Designing a minibinder for a Mut7-C RNase domain

How can a small protein cover exposed hydrophobic side chains while also satisfying the charges around them? That is the problem posed by this site on a Mut7-C RNase domain-containing protein from Thermodesulfobacteriales, where aromatic and aliphatic residues lie among lysines and arginines.

Target sequence: MKKLIADKTVGKLAKWLRILGIPCEMQEIKSLKEIPKEAILFTRSRRIASSQTILLESDKVEEQLKFVFEKLPELKGQIKPFSLCLRCNQKLEPVSKEEVFGLVPDYIYETFGYFKRCPLCGRIYWPGSHQKRMSSALKSILAVKEAQE

Starting binder, 89 residues: QEDDDGLSIRERLRLLYERDGPDAVYDLLYWILIFSDDDDAFEFFFSSPPPPSSSSSEEFFERFFEENPDVFSPIDDDDFSFFLRLVLQ

A model of the two together, with the target as the first chain:
Amino acid sequence: MKKLIADKTVGKLAKWLRILGIPCEMQEIKSLKEIPKEAILFTRSRRIASSQTILLESDKVEEQLKFVFEKLPELKGQIKPFSLCLRCNQKLEPVSKEEVFGLVPDYIYETFGYFKRCPLCGRIYWPGSHQKRMSSALKSILAVKEAQE
Amino acid sequence: QEDDDGLSIRERLRLLYERDGPDAVYDLLYWILIFSDDDDAFEFFFSSPPPPSSSSSEEFFERFFEENPDVFSPIDDDDFSFFLRLVLQ
């Protein structure tokens, strides 16, 4: 899979791709030479256009996301919402409730029965009560053209 | 003050609370706070049990925004509306 990079003109896009479970690096890229050979760069800068860049004309992140999935439809099969650490771009791993005792706020510990943890930074994530609905909504809004339900 | 053909983020959160209860607000804020990477606001919001009544919850949210006035600065109104649509689905 090609490495995905977003520069600072589309930093929100990178965060949203991570919410969707699609790894995306955030790097400042000022010239075509800085783009790694096996990477795709998301940018709003026309100065660095190439076969490795996807130029995003909208400044609205929802439109940017839709355009990315239009240009890279293979990414739709990689959507796994809430599976990545938003800080580290790293796959989250299950962690037992016993292991998070004292590491999350008491309300959260008492309310939820399972947790995930980033293996790099240690940040702990938990399910919200609407997480399944949010996952379905994200897939519907962004992958609605992916037929067969 | 925000007036972009709609309600401020704070007013939208109050309406979400009144319509769908405090859990919807906690879910929305959970991902916004993780998205913003603001650990201090995160700890403030989740450091206590949720209030048992709507009047107590309203005062808690008002205090939250007084203590964290910039919690939404990484998120514009269009992005917040996108988050809100995801929660209301």

All structures and outcomes here are computed predictions, untested by experiment. Each trial makes swaps in the reference, the best binder so far, and is judged against it. Swaps arrive together, so the outcome belongs to the whole set.

Problem 1. Should we expect proline 49 to glutamate and phenylalanine 83 to lysine to boost predicted binding?

Solution. No, expect a steep decline. Binder Pro49, in a loop, only grazes target Tyr107, while Phe83 in helix 5 rests against target Trp16. The variant cannot be placed reliably on the target, so its contacts are unknown. Putting a charge against a hydrophobic ring is plausibly costly.

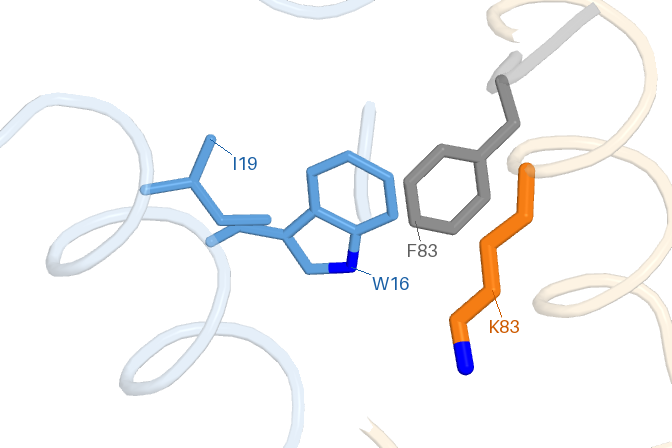
Phenylalanine 83 to lysine near target Trp16 and Ile19, with the old side chain gray, the new one orange and target residues blue. Each close-up shows one of several predicted models, with close polar atoms joined by dashes; the text goes by what most predictions agree on, which may be fewer bonds.

Problem 2. Should we worry that isoleucine 9 to lysine, phenylalanine 82 to methionine and valine 87 to leucine might harm predicted binding?

Solution. No, they should enhance it. In helix 5, the longer Leu87 keeps target Met134, reaches His130 and gains a backbone hydrogen bond to Arg133, which may explain the gain. Met82 keeps target Trp16 but gives up Glu62, Leu65 and Ile141. Binder position 9 has no lasting contact either way. This design becomes the reference.

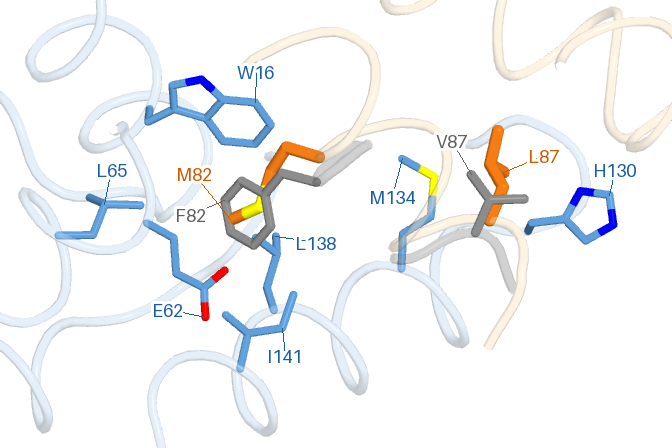
Phenylalanine 82 to methionine and valine 87 to leucine, with target Trp16, Glu62, His130 and Met134.

Problem 3. Classify the predicted effect of tyrosine 30 to glutamine and leucine 87 to phenylalanine: enhancing, neutral or detrimental?

Solution. Detrimental. Gln30 in helix 2 preserves the tyrosine's packing on target Trp126 and the hydrogen bond to its backbone. Phe87 retains target His130 but loses Met134 and Arg133, suggesting that a rigid ring fits here less well than leucine.

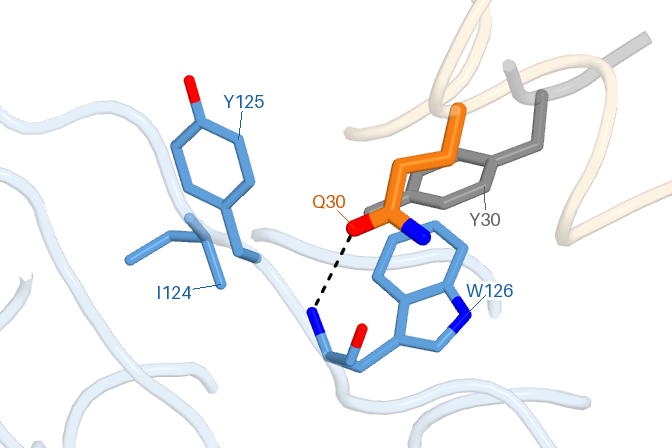
Tyrosine 30 to glutamine beside target Ile124, Tyr125 and Trp126.

Problem 4. How is predicted binding affected by isoleucine 34 to leucine, methionine 82 to phenylalanine and leucine 87 to valine?

Solution. Negatively. Leu34 in helix 2 covers target Leu86 and Tyr125 as isoleucine does. The restored Phe82 touches more of the target than methionine, but Val87 loses steady contact altogether. Leucine's reach may matter more than the ring's breadth.

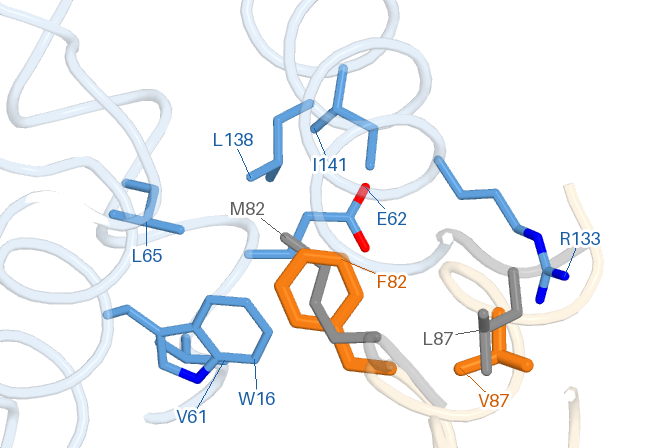
Methionine 82 to phenylalanine and leucine 87 to valine, with target Trp16, Glu62, Arg133 and Ile141.

Problem 5. Should we expect proline 52 to tyrosine and aspartate 79 to serine to boost predicted binding?

Solution. Yes, a boost is likely. In a binder loop, Pro52 has no steady partner, whereas Tyr52 both packs and hydrogen bonds with target Tyr107. In helix 5, Ser79 keeps the aspartate's hydrogen bond to target Trp16 and packs on that ring instead of Lys12. A small, neutral side chain may sit more comfortably there. Both swaps enter the reference.

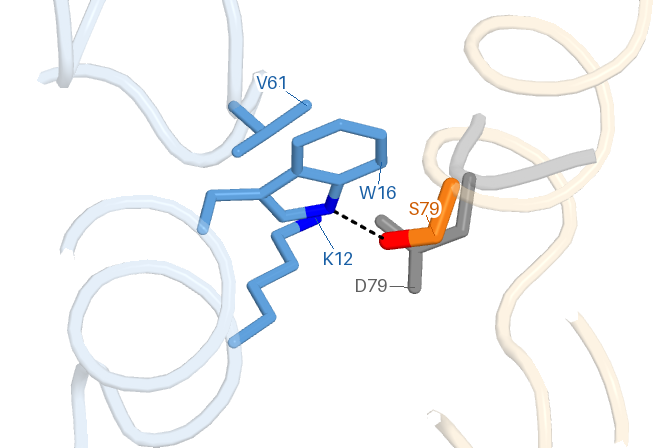
Aspartate 79 to serine near target Lys12, Trp16 and Val61.

Problem 6. Should we worry that aspartate 27 to methionine, phenylalanine 46 to histidine and arginine 85 to lysine might harm predicted binding?

Solution. Yes, it is predicted to worsen. Asp27 in helix 2 hydrogen bonds to target Ser129 and His130, while Met27 merely leans on His130. His46 in helix 3 keeps target Pro105 but loses Trp126. Lys85 preserves the salt bridge to target Glu62, so the first two swaps are likelier causes.

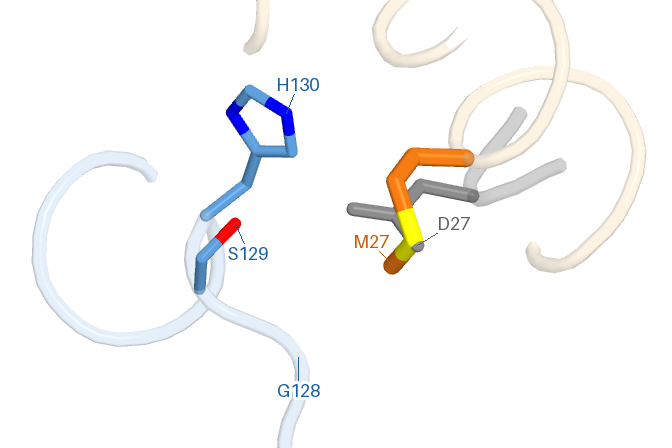
Aspartate 27 to methionine beside target Gly128, Ser129 and His130.

Problem 7. Classify the predicted effect of aspartate 27 to serine and phenylalanine 83 to leucine: enhancing, neutral or detrimental?

Solution. Strongly detrimental. Ser27 only brushes target Gly128 and Ser129, without the aspartate's hydrogen bonds. Leu83 stays on target Trp16 but exchanges Ile19 for Met134. Binder Tyr30 also loses its bond to the target Trp126 backbone. Losing the ring at 83 might shift how the binder sits.

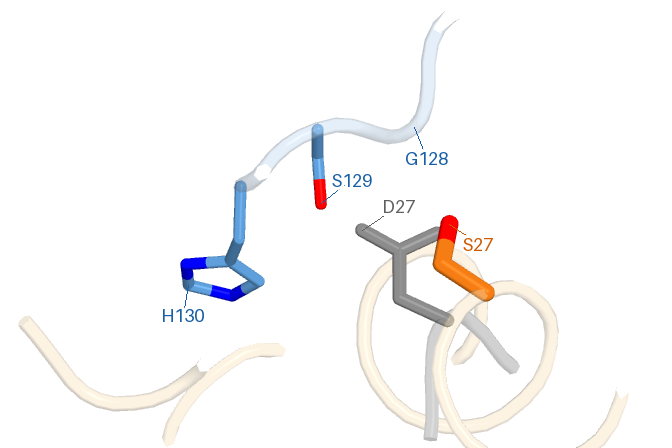
Aspartate 27 to serine, with target Gly128, Ser129 and His130.

Problem 8. How is predicted binding affected by aspartate 27 to serine and tryptophan 31 to methionine?

Solution. Negatively. Trp31 in helix 2 spans target Phe82 and Met134, while Met31 touches Phe82 and His130. Ser27 packs on target His130 without hydrogen bonding, and binder Tyr30 again loses its bond. The broad indole may help seat this helix.

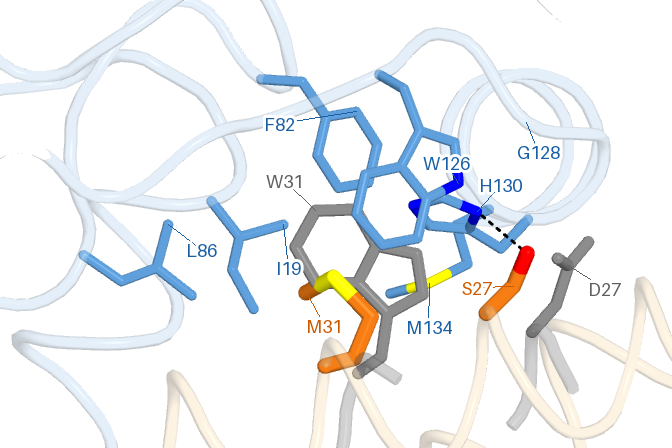
Aspartate 27 to serine and tryptophan 31 to methionine, with target Phe82, His130 and Met134.

Problem 9. Should we expect phenylalanine 42 to aspartate and leucine 86 to alanine to boost predicted binding?

Solution. No, expect a large decline. In helix 3, Asp42 replaces a glancing contact on target Trp126 with a salt bridge to Arg123. But binder Leu86 in helix 5 nestles among target Trp16, Met134, Ala137 and Leu138, and alanine reaches only Met134. The new charge pair apparently cannot repay the lost hydrophobic packing.

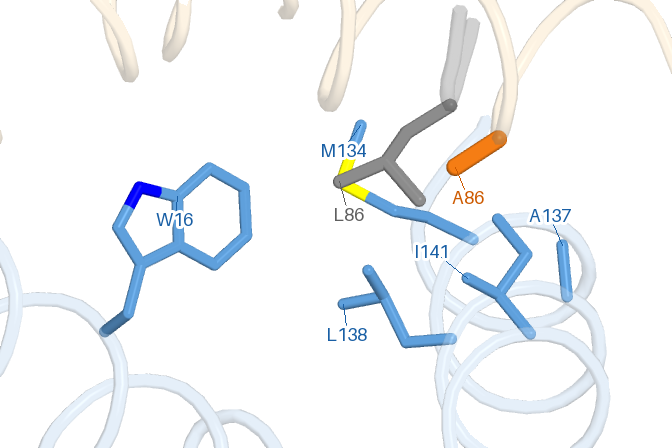
Leucine 86 to alanine among target Trp16, Met134, Ala137 and Leu138.

Problem 10. Should we worry that phenylalanine 42 to valine, methionine 82 to histidine and leucine 86 to valine might harm predicted binding?

Solution. Yes, it is predicted to worsen sharply. No dependable bound arrangement emerges, so there are no new contacts to inspect. Binder Met82 and Leu86 both lie against target Trp16, and making one more polar and the other shorter plausibly undermines that patch. Phe42 has little contact to lose.

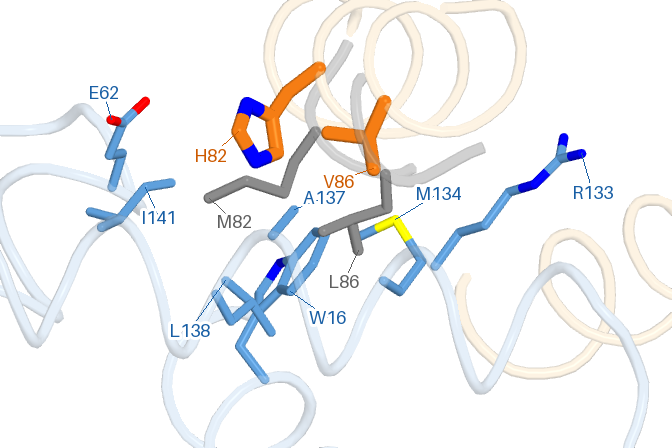
Leucine 86 to valine and methionine 82 to histidine, with target Trp16, Glu62, Met134 and Leu138.

Problem 11. Classify the predicted effect of aspartate 27 to serine, phenylalanine 46 to methionine and arginine 85 to serine: enhancing, neutral or detrimental?

Solution. Enhancing. Flexible Met46 keeps target Pro105 and Trp126 and extends to Leu103 and Val104. Ser27 now hydrogen bonds to target Ser129 and His130, so its behavior seems to depend on the accompanying swaps. Ser85 abandons target Glu62 and Ile141, an apparently affordable loss. Binder Asp23 gains a bond to target Ser129, and Asp37 a salt bridge to target Lys15. This becomes the reference.

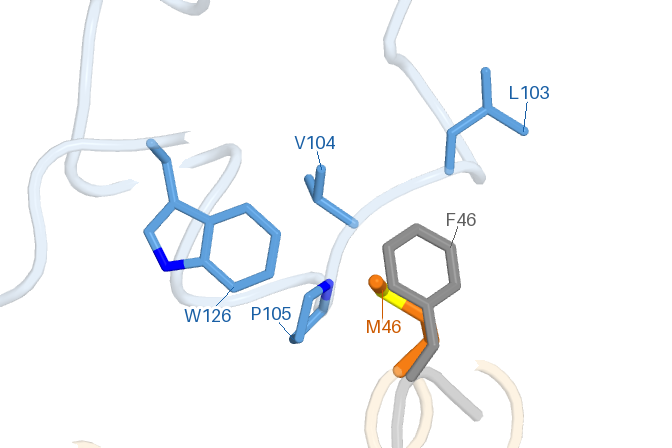
Phenylalanine 46 to methionine beside target Leu103, Val104, Pro105 and Trp126.

Problem 12. How is predicted binding affected by aspartate 23 to alanine and aspartate 78 to glutamate?

Solution. Very negatively. Ala23 in helix 2 cannot hydrogen bond to target Ser129 and touches Tyr107 instead. Glu78 in helix 5 keeps the aspartate's contacts with target Lys12, Lys60 and Val61. Binder Tyr30 switches its bond from target Trp126 to Ile124, and Trp31 leaves target Met134, suggesting that helix 2 slips.

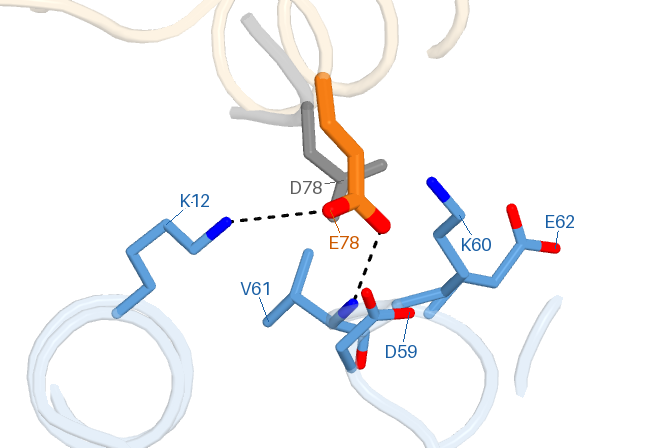
Aspartate 78 to glutamate near target Lys12, Lys60 and Val61.

Problem 13. Should we expect aspartate 37 to glutamate, proline 49 to asparagine and aspartate 78 to glutamate to boost predicted binding?

Solution. No, expect a steep decline. From its loop, binder Asp37 forms salt bridges with target Lys15, Arg87 and Arg123. Glu37 keeps only Lys15, perhaps because its extra length misplaces the charge. Asn49 gains a hydrogen bond to the target Asp106 backbone, and Glu78 keeps the same partners.

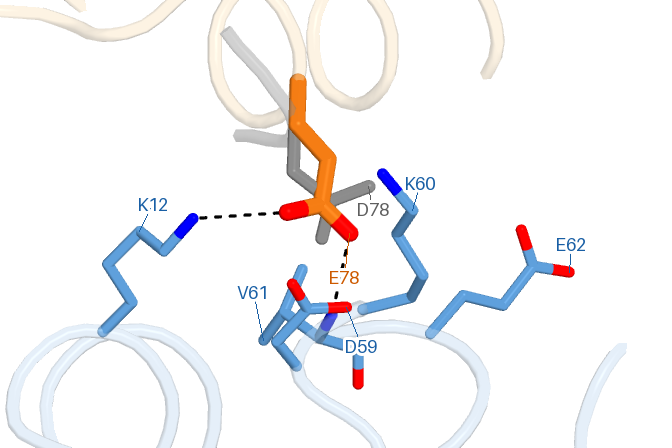
Aspartate 78 to glutamate, with target Lys12, Asp59 and Lys60.

Problem 14. Should we worry that phenylalanine 45 to valine and aspartate 78 to glutamate might harm predicted binding?

Solution. Yes, a large drop is predicted. Phe45 in helix 3 lies against target Trp126, which the shorter valine seems unable to reach. Glu78 adds a hydrogen bond to the target Glu62 backbone, but binder Ser27 loses its bond to target His130, and Asp37 its bridge to target Lys15.

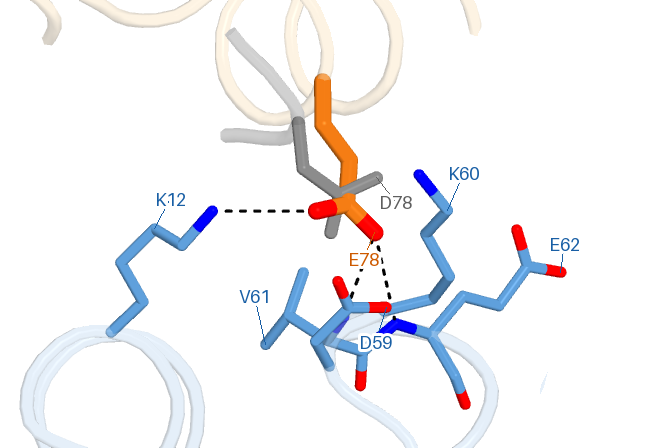
Aspartate 78 to glutamate beside target Lys12, Val61 and Glu62.

Problem 15. Classify the predicted effect of alanine 24 to phenylalanine and serine 79 to glutamine: enhancing, neutral or detrimental?

Solution. Detrimental. Ala24 in helix 2 skims target His130, yet the larger Phe24 finds no steady partner. Gln79 keeps the hydrogen bond to target Trp16 but packs on Lys12 instead, as aspartate does. Binder Asp23 and Tyr30 lose their hydrogen bonds, so the added bulk may disturb the fit.

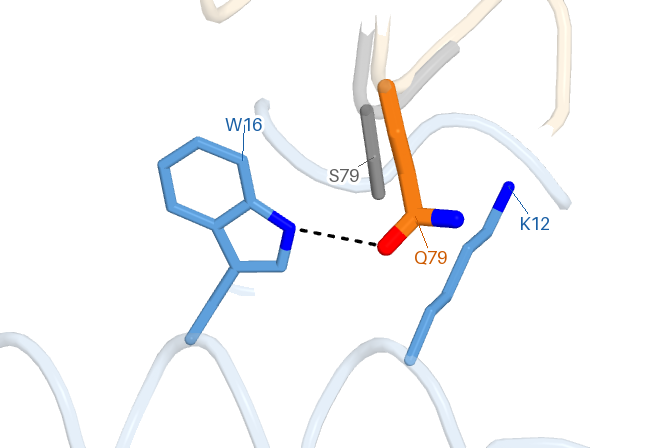
Serine 79 to glutamine near target Lys12 and Trp16.

Problem 16. How is predicted binding affected by aspartate 23 to alanine, aspartate 37 to glutamate and phenylalanine 42 to tyrosine?

Solution. Very negatively. Ala23 again forfeits target Ser129, and Glu37 again loses both target arginines. Tyr42 packs on target Arg123, leaving Trp126, where Phe42 rests in the reference. These losses together probably loosen helices 2 and 3.

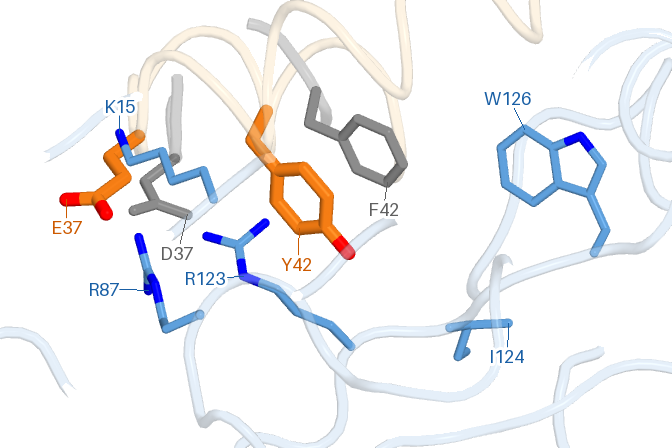
Aspartate 37 to glutamate and phenylalanine 42 to tyrosine, with target Lys15, Arg87, Arg123 and Trp126.

Problem 17. Should we expect leucine 33 to alanine, serine 57 to phenylalanine and aspartate 78 to glutamate to boost predicted binding?

Solution. No, expect a large decline. Binder positions 33 and 57, in helices 2 and 4, have no steady target contact before or after, and Glu78 keeps its partners. These contacts do not explain the result, although binder Asp23, Ser27 and Tyr30 each lose a hydrogen bond.

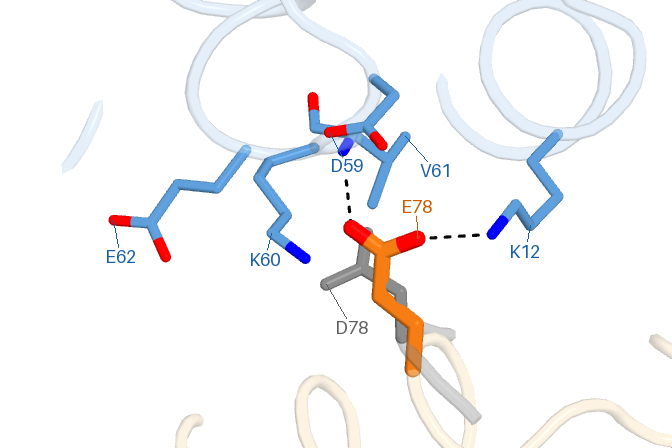
Aspartate 78 to glutamate among target Lys12, Asp59, Lys60 and Val61.

Problem 18. Should we worry that methionine 46 to histidine, aspartate 78 to glutamate and leucine 86 to arginine might harm predicted binding?

Solution. Yes, it is predicted to worsen greatly. His46 trades methionine's broad packing for contact with target Ile124 and a hydrogen bond to the Leu103 backbone. Arg86 pairs with target Glu62 but leaves Trp16, Met134 and Leu138. Glu78 keeps its contacts. New polar links seem a poor exchange for hydrophobic cover.

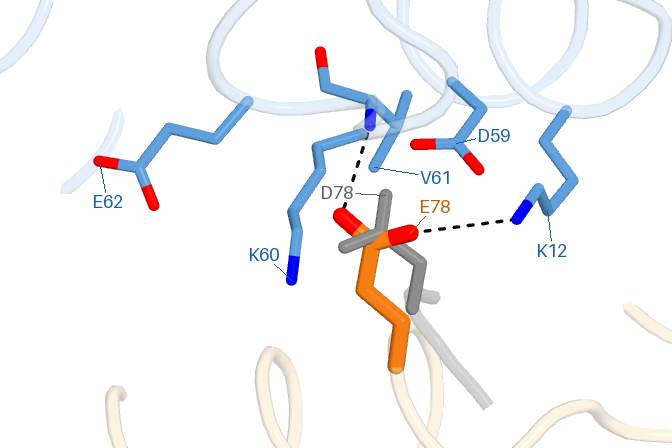
Aspartate 78 to glutamate, with target Lys12, Lys60, Val61 and Glu62.

The best design overall comes from trial 11 and carries the swaps of trials 2, 5 and 11. Its interface is confidently modelled, and its predicted binding is far better than that of the starting binder.

Final sequence: QEDDDGLSKRERLRLLYERDGPDAVYSLLYWILIFSDDDDAFEFFMSSPPPYSSSSSEEFFERFFEENPDVFSPIDDDSFSMFLSLLLQ

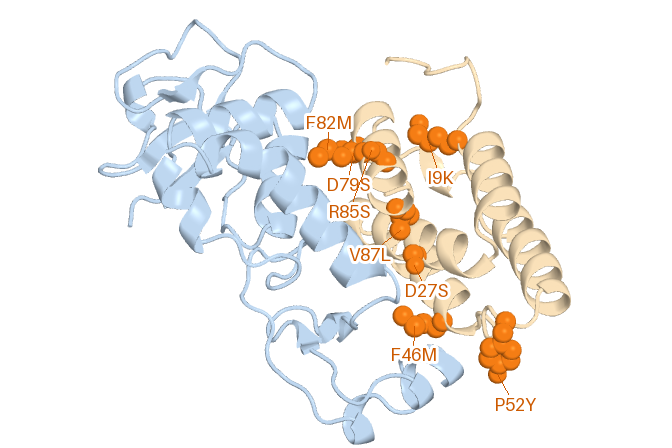
The whole final complex, with the target pale blue, the binder pale orange and side chains that differ from the start as orange spheres.

What does this target want? The predictions favor hydrophobic cover in two regions. Around target Trp16 and Met134, they favor binder Trp31, Met82, Phe83, Leu86 and Leu87, alongside Phe35, which is never swapped. Around target Pro105 and Trp126, they favor aromatic rings at binder positions 30, 42 and 45 and a flexible methionine at 46.

Among polar residues, they favor short side chains: binder Asp23 and Ser27 at target Ser129 and His130, Ser79 at target Trp16, Asp37 with the unchanged Asp39 at target Arg87 and Arg123, and Asp78 at target Lys12.

They disfavor shrinking the hydrophobic anchors or making them polar, even in exchange for a new salt bridge, and they disfavor lengthening aspartate 37 or 78. Every design with Glu78 fares far worse, though that swap is never tested alone and its own contacts give no reason. Finally, they favor preserving the hydrogen bond from binder Tyr30 to the target Trp126 backbone, which disappears in many of the poorer designs.